# Side-chain replacements in an antibody Fv designed against a winged helix-turn-helix protein

The target was a winged helix-turn-helix domain-containing protein from Pseudomonadota, possibly a single domain of it: MTKSTRKDFRMVGPKPQTHLLLDHFSDKSSITAVEAAALYRIRSLSRRIVDLKKEGHRFSKQHSVDPTGQRYVRYHYLGLSQSGSAV

The starting Fv, numbered sequentially along each chain: VH: EVQLVESGGGVVQPGRSLRLSCAASGFIFGLADMHWVRQAPGKGLEWVAVISYNGGETYYADSVKGRFTISRDNSKSTLYLQMNNLRAEDTAVYYCARMRLIRSSSSDGYVGFLDYWGQGTLVTVSS VL: QSVLTQPPSVSAAPGQKVTISCSGSSSIDGNWAASWYQQLPGTAPKLLIYDNSNRASGIPDRFSGSKSGTSATLGITGLQTGDEADYYCGTWEGSLYLYVFGGGTKLTVL

All structures and binding outcomes here came from computational prediction, and none was measured.

## Design 1: heavy-chain Val111 to Thr

Once heavy-chain Val111 was changed to Thr, the predicted interaction stayed about the same as in the starting design. Neither side chain made a steady target contact from this CDR-H3 position. The pose shifted and heavy-chain Leu101 came to pack against target Asp23, with no net benefit. The starting design remained the incumbent, the best so far and the basis for the next replacement.

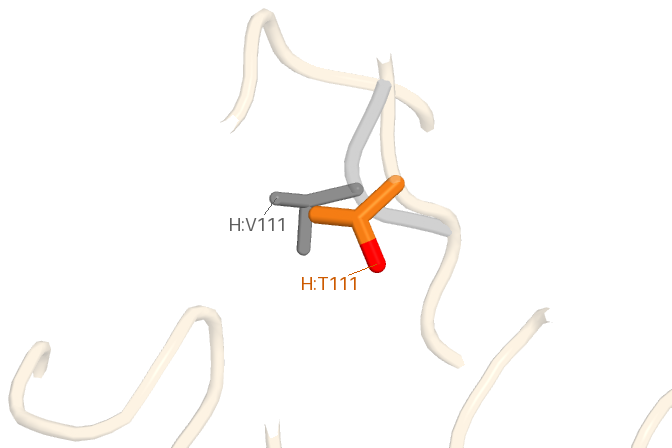
Heavy-chain Val111 to Thr, with the old side chain gray and the new one orange; target residues, blue in the close-ups, are too distant to appear here. These views use one predicted model apiece and draw its polar contacts as dashes; the discussion ignores those that don't recur across predictions.

## Design 2: heavy-chain Asp33 to Val

Replacing heavy-chain Asp33 with Val was expected to make binding far weaker. In CDR-H1, Asp33 had formed a hydrogen bond with His19 on a target helix. A valine side chain cannot make that bond, and the model found no reliable pose. The incumbent apparently depended on this polar contact, and it kept Asp33.

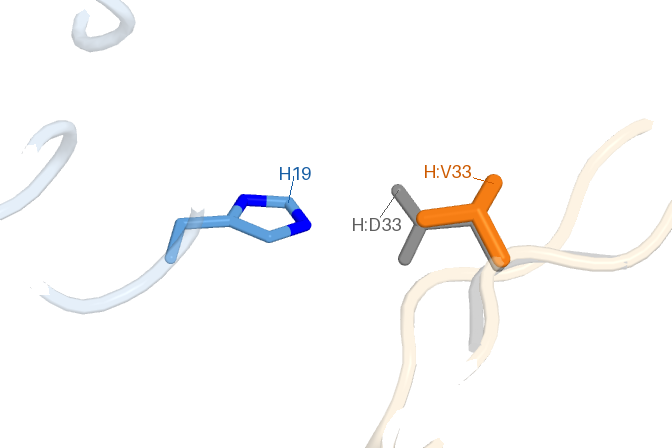
Heavy-chain Asp33 to Val near target His19, with the variant laid onto the earlier pose.

## Design 3: heavy-chain Asp33 to Gly

Heavy-chain Asp33 to Gly probably left the Fv binding far less tightly, according to the prediction. Glycine removed the hydrogen-bonding partner of target His19, and again no dependable complex emerged. Since glycine adds no bulk, crowding was an unlikely cause, and the lost bond was the simpler explanation. The incumbent was unchanged.

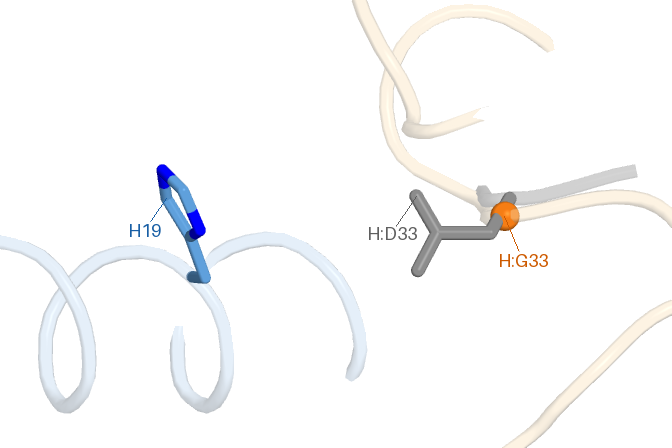
Heavy-chain Asp33 to Gly beside target His19.

## Design 4: heavy-chain Tyr53 to Phe and Arg100 to Leu

With heavy-chain Tyr53 changed to Phe and Arg100 to Leu, the modelled interaction was severely undermined. Tyr53 in CDR-H2 had rested against target His19 and Leu22, while Arg100 in CDR-H3 had formed salt bridges with target Asp23 and Asp27. The variant could not be placed with confidence.

Phenylalanine keeps the aromatic ring, whereas leucine offers no charge to an acidic surface. That made the loss of Arg100 the likelier cause, although the replacements were not tested separately. Both were discarded.

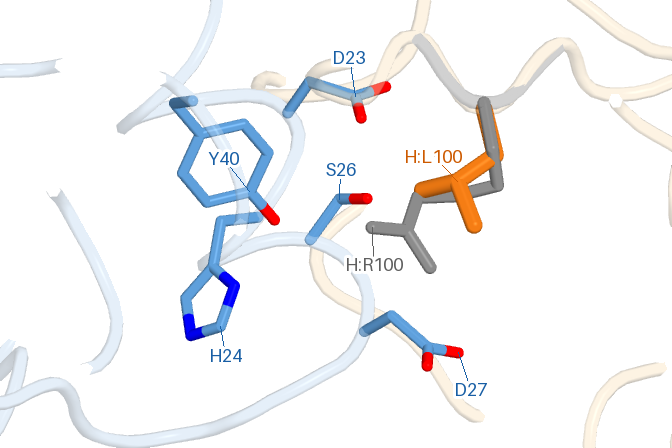
Heavy-chain Arg100 to Leu near target Asp23, His24, Ser26, Asp27 and Tyr40, with the variant laid onto the earlier pose.

## Design 5: heavy-chain Arg98 to His

Introducing His in place of heavy-chain Arg98 was predicted to weaken binding greatly. From the base of CDR-H3, Arg98 had lain against target Asp27 and formed a salt bridge with it. Histidine is shorter and mostly uncharged at neutral pH, so it probably lacked both the reach and the charge for that role. No convincing pose was found, and the incumbent kept its arginine.

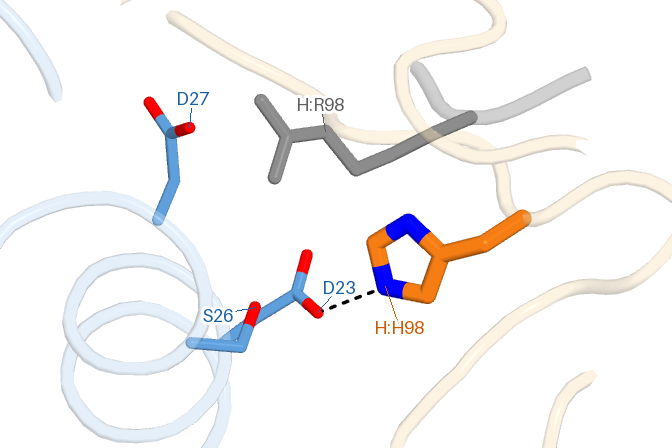
Heavy-chain Arg98 to His near target Asp23, Ser26 and Asp27.

## Design 6: heavy-chain Asp33 to Leu

In the prediction, heavy-chain Asp33 to Leu left the Fv holding the target much more loosely. Leucine resembles aspartate in shape but cannot hydrogen-bond to target His19 through its side chain, and the pose became uncertain. Extra nonpolar surface at this position alone apparently could not compensate for the bond. The incumbent stood.

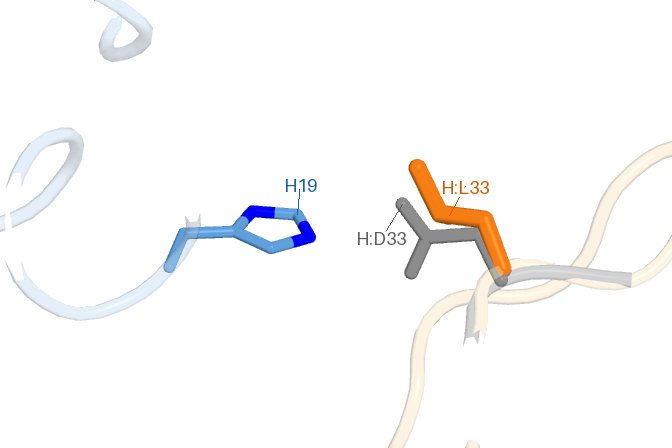
Heavy-chain Asp33 to Leu near target His19, with the variant laid onto the earlier pose.

## Design 7: heavy-chain Leu31 to Ile

Once heavy-chain Leu31 became Ile, the computed interaction was badly weakened. This CDR-H1 leucine had nestled among target Leu22, Phe25 and Ser26 on the helix and Tyr77 on a strand. The isoleucine variant had no trustworthy pose. Isoleucine is similarly hydrophobic but branches closer to the backbone, which suggested that the site was selective for shape. Leu31 was retained.

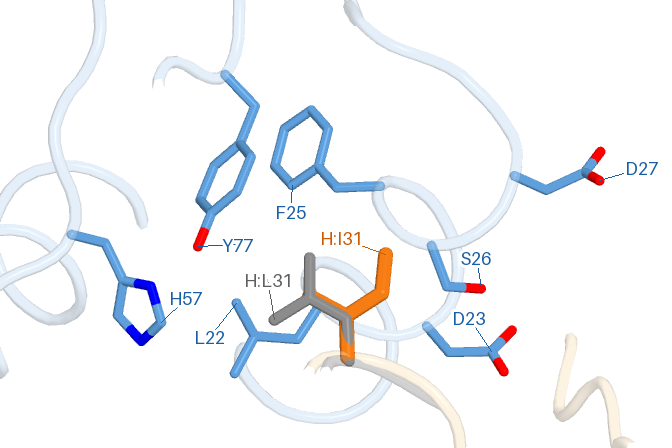
Heavy-chain Leu31 to Ile among target Leu22, Asp23, Phe25, Ser26, Asp27, His57 and Tyr77, with the variant laid onto the earlier pose.

## Design 8: heavy-chain Leu31 to Gln

Putting Gln in place of heavy-chain Leu31 was expected to make binding weaker. The Fv adopted a different pose, in which Gln31 left the site around target Leu22, Phe25 and Tyr77, touched target His19 and hydrogen-bonded to target Glu55. The polar amide presumably suited the largely nonpolar site poorly, and its new contacts did not repay the loss. The incumbent again kept Leu31.

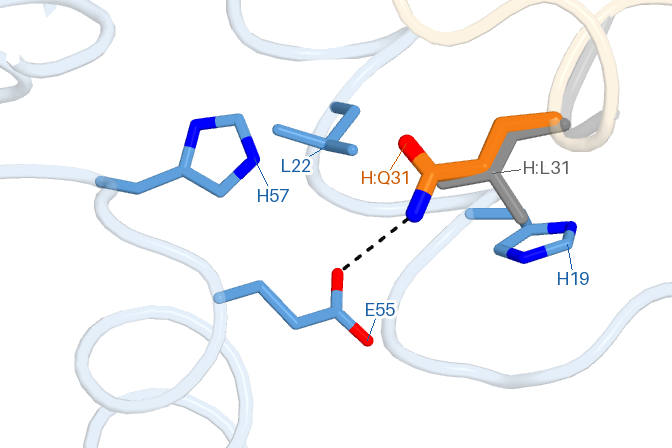
Heavy-chain Leu31 to Gln near target His19, Leu22, Glu55 and His57, with the old binder laid onto the new pose.

## Design 9: heavy-chain Asp33 to Val and Gly112 to Leu

Heavy-chain Asp33 to Val, together with Gly112 to Leu, probably left the Fv binding more tightly, as modelled. Val33 packed against target His19 where Asp33 had hydrogen-bonded to it. In CDR-H3, Gly112 had made no steady contact, whereas Leu112 grazed target Phe9 and Met11.

The pose shifted. Heavy-chain Val50 met target Val12, heavy-chain Tyr53 traded His19 for Pro14, and heavy-chain Ile28 settled against Ser26. Heavy-chain Arg98 lost its close packing with target Asp27.

Val33 alone had been very damaging, so its acceptance here depended on Leu112. The pair may have supported an arrangement in which nonpolar contact with the target's N-terminal loop made the His19 hydrogen bond dispensable. Leu112 was not tested alone. This design became the incumbent.

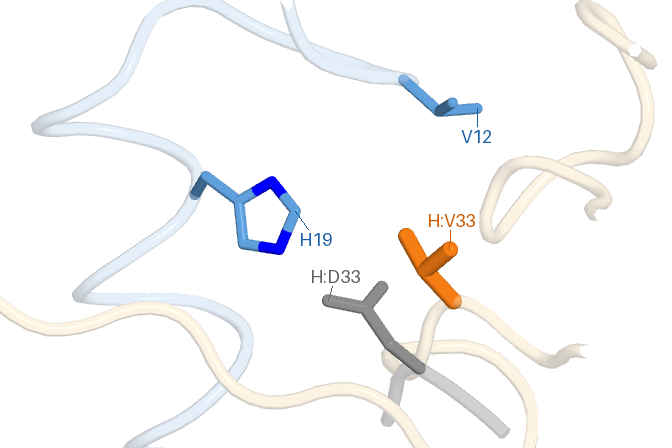
Heavy-chain Asp33 to Val near target Val12 and His19.

## Design 10: heavy-chain Ile51 to Tyr and Tyr59 to His

When heavy-chain Ile51 was changed to Tyr and Tyr59 to His, the predicted interaction deteriorated sharply. Both lay in CDR-H2, where Ile51 had only brushed target Val12 and Tyr59 had packed against it. The model no longer settled on a credible complex. A bulky ring at position 51 might have distorted the CDR, or the smaller, more polar histidine might have covered Val12 poorly. These effects could not be separated, and neither replacement was kept.

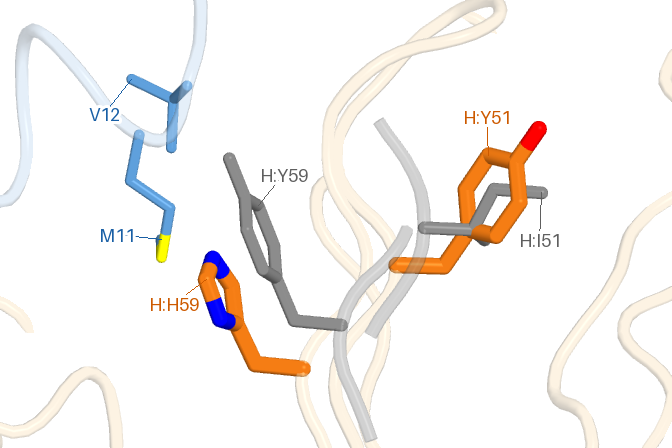
Heavy-chain Tyr59 to His and Ile51 to Tyr near target Met11 and Val12.

## Design 11: heavy-chain Glu57 to Asn and Arg100 to Asn

Replacing both heavy-chain Glu57 and Arg100 with Asn was predicted to make binding much weaker. Glu57 in CDR-H2 had hydrogen-bonded to the backbone of target Gly13. Arg100 had paired with target Asp23 and Asp27 and also hydrogen-bonded to Ser26. Asparagine is neutral and shorter than either, and no reliable pose remained. The result was consistent with a need for Arg100, though the loss of Glu57 could also have mattered. The incumbent kept both.

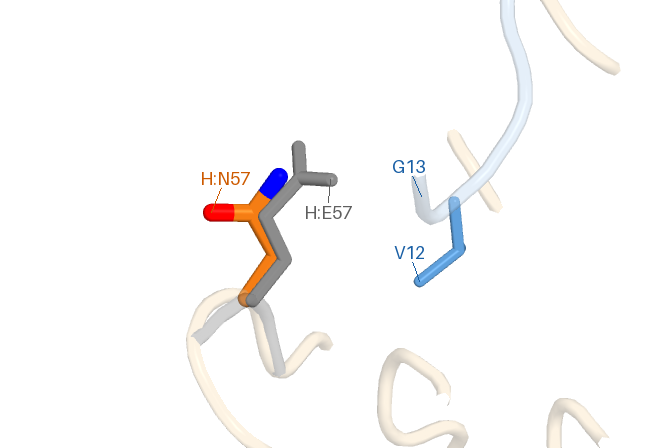
Heavy-chain Glu57 to Asn near target Val12 and Gly13, with the variant laid onto the earlier pose.

## Design 12: heavy-chain Val111 to Thr

Heavy-chain Val111 to Thr, now made alongside Val33 and Leu112, probably tightened binding, the model indicated. Val111 had lacked a steady contact, and Thr111 lightly touched target Phe9. Heavy-chain Val33 gained packing with target Val12. Elsewhere, heavy-chain Arg103 drew away from target Tyr40, and target Arg41 lost its hydrogen bond with heavy-chain Ser104 and its salt bridge with heavy-chain Asp108.

These mixed changes did not clearly explain the gain. The same replacement had been neutral in the starting design, so its value seemed to depend on the surrounding residues. This design became the incumbent.

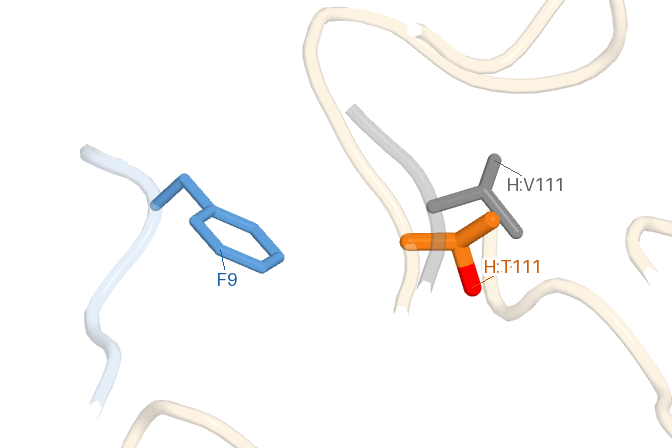
Heavy-chain Val111 to Thr beside target Phe9.

## Design 13: heavy-chain Met99 to Gln

Once heavy-chain Met99 was changed to Gln, the modelled interaction was strengthened. Both side chains only skimmed target His19 and Asp23, so direct contact offered little explanation. However, heavy-chain Leu112 now packed against target Phe9, and heavy-chain Ser104 recovered its backbone hydrogen bond with target Arg41. Glutamine, similar in length to methionine but polar, may have helped to position CDR-H3. It was carried forward in the new incumbent.

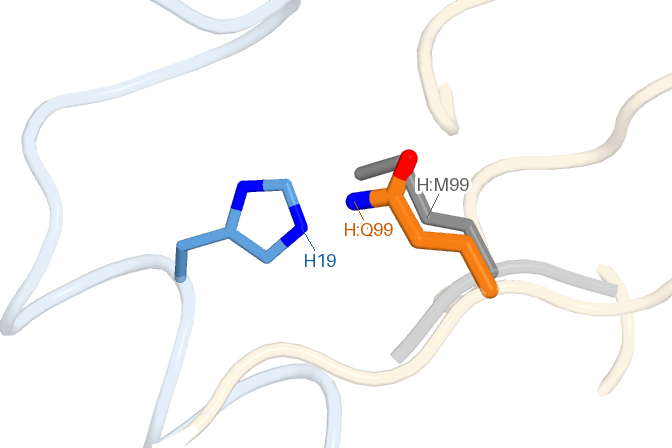
Heavy-chain Met99 to Gln beside target His19.

## Design 14: light-chain Tyr97 to Leu

Exchanging light-chain Tyr97 for Leu was expected to make little difference to binding. From CDR-L3, leucine packed against target Arg10 and Met11 as tyrosine had, and light-chain Ser95 gained a backbone hydrogen bond with Arg10. The position appeared to need neither an aromatic ring nor a hydroxyl. With no clear gain, the incumbent kept Tyr97.

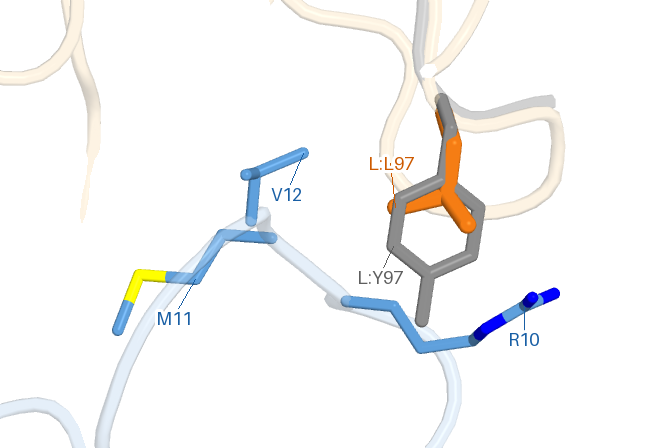
Light-chain Tyr97 to Leu near target Arg10, Met11 and Val12.

## Design 15: heavy-chain Ser52 to Thr

By the prediction, heavy-chain Ser52 to Thr probably left the Fv binding far less tightly. Ser52 in CDR-H2 had sat against target Val12, and threonine touched both Val12 and Gly13. The pose shifted, heavy-chain Glu57 lost its hydrogen bond to the Gly13 backbone, and light-chain Tyr97 parted from target Met11. The added methyl group seemed to have crowded a close fit, gaining local contact at the expense of neighboring interactions. Ser52 was retained.

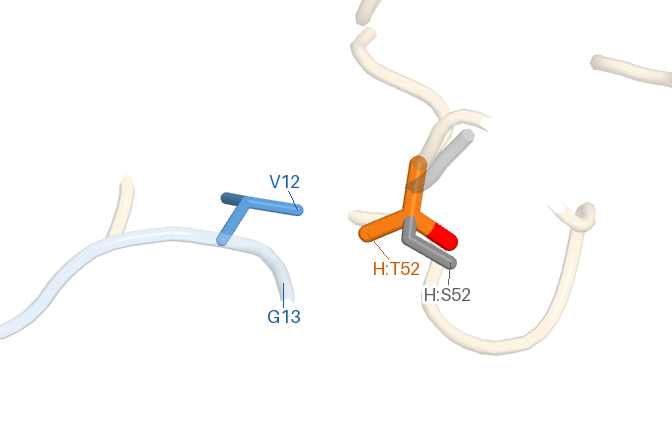
Heavy-chain Ser52 to Thr against target Val12 and Gly13.

## Design 16: light-chain Ser95 to Gly

With light-chain Ser95 changed to Gly, the computed interaction was essentially preserved. This CDR-L3 serine had made only glancing contact with target Arg10 in the incumbent, and glycine made no steady contact. The side chain apparently contributed little. The incumbent was unchanged.

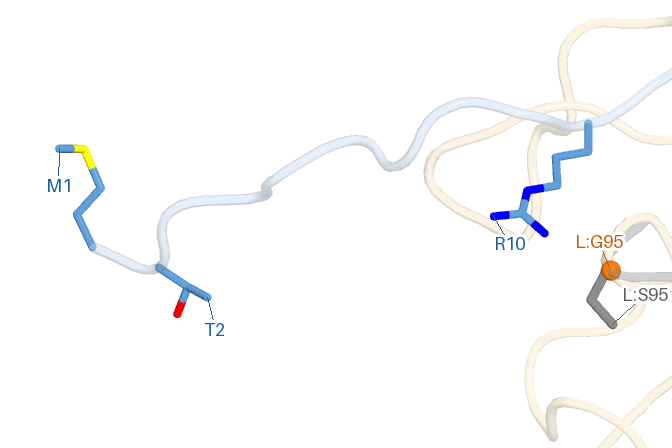
Light-chain Ser95 to Gly near target Met1, Thr2 and Arg10.

## Design 17: heavy-chain Ile102 to Asp

Introducing Asp in place of heavy-chain Ile102 was predicted to make binding far weaker. In CDR-H3, isoleucine had just reached target Leu20, and aspartate lightly touched Leu20 and Leu39. Such faint contacts did not by themselves explain so large a loss. Placing a carboxylate beside leucines may have cost it hydration, and the nearby acidic face of the target helix may have repelled it. The incumbent kept Ile102.

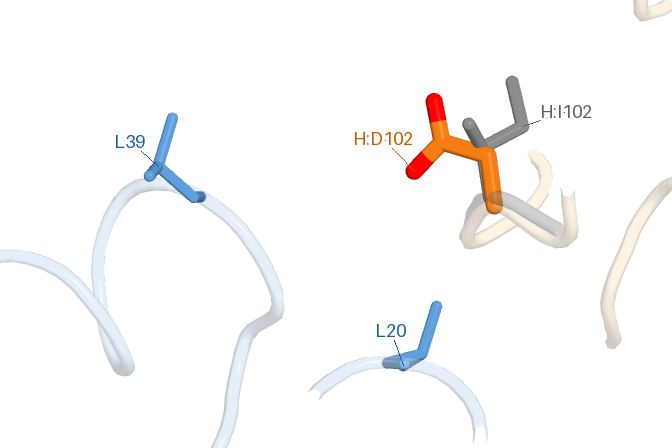
Heavy-chain Ile102 to Asp near target Leu20 and Leu39.

## Design 18: heavy-chain Ser105 to Phe

Heavy-chain Ser105 to Phe probably left the Fv binding about as tightly as the incumbent, as computed. The CDR-H3 serine had scarcely reached target Arg41, whereas phenylalanine packed against it. Aromatic rings can associate favorably with arginine, but this added contact brought no evident benefit, perhaps because it lay at the edge of the interface. Ser105 was retained.

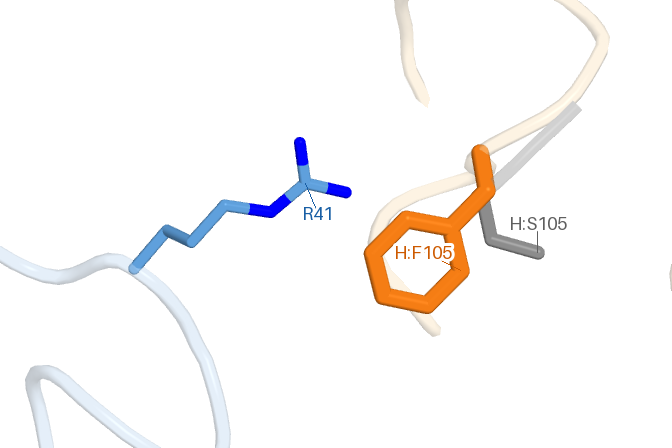
Heavy-chain Ser105 to Phe beside target Arg41.

## The final design and what the predictions favored

The best design overall was Design 13, which carried heavy-chain Asp33 to Val, Met99 to Gln, Val111 to Thr and Gly112 to Leu. It had a confidently modelled interface and was predicted to bind far better than the starting Fv.

Its sequence was: VH: EVQLVESGGGVVQPGRSLRLSCAASGFIFGLAVMHWVRQAPGKGLEWVAVISYNGGETYYADSVKGRFTISRDNSKSTLYLQMNNLRAEDTAVYYCARQRLIRSSSSDGYTLFLDYWGQGTLVTVSS VL: QSVLTQPPSVSAAPGQKVTISCSGSSSIDGNWAASWYQQLPGTAPKLLIYDNSNRASGIPDRFSGSKSGTSATLGITGLQTGDEADYYCGTWEGSLYLYVFGGGTKLTVL

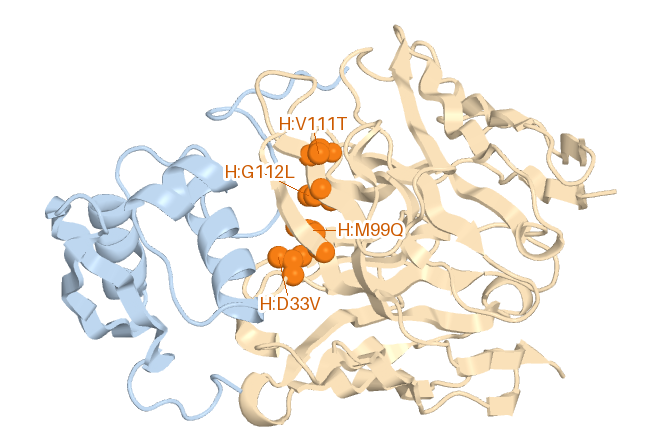
The whole final complex, with the target pale blue, the binder pale orange and the side chains that differ from the start shown as orange spheres.

Along the target's acidic helix, the predictions favored long, positively charged side chains: heavy-chain Arg98 facing Asp27, and heavy-chain Arg100 facing Asp23 and Asp27. The evidence was most direct for Arg98, since Arg100 was only replaced in combination. The neighboring site formed by target Leu22, Phe25, Ser26 and Tyr77 preferred leucine at heavy-chain position 31, with heavy-chain Ile28 alongside making a backbone hydrogen bond to Ser26.

The target's N-terminal loop called for close, largely nonpolar packing. Heavy-chain Val33, Val50, Ser52 and Tyr59 surrounded target Val12, while heavy-chain Glu57 bonded to the Gly13 backbone and heavy-chain Tyr53 covered Pro14 and Leu22. Heavy-chain Leu101, Tyr110 and Leu112, with light-chain Trp92 and Tyr97, supplied hydrophobic surface for the patch spanning target Phe9, Met11, Pro16 and Leu20. Heavy-chain Gln99 and Thr111 appeared to help indirectly. At the margins, light-chain positions 95 and 97 and heavy-chain position 105 tolerated the replacements tried, without gain.

In the heavy chain, the predictions argued against removing the arginines that faced the acidic helix, altering the shape or polarity of Leu31, enlarging Ser52, or placing a negative charge at position 102. They also disfavored giving up the hydrogen bond from heavy-chain Asp33 to target His19 in isolation, as Val33 was favored only with Leu112 present.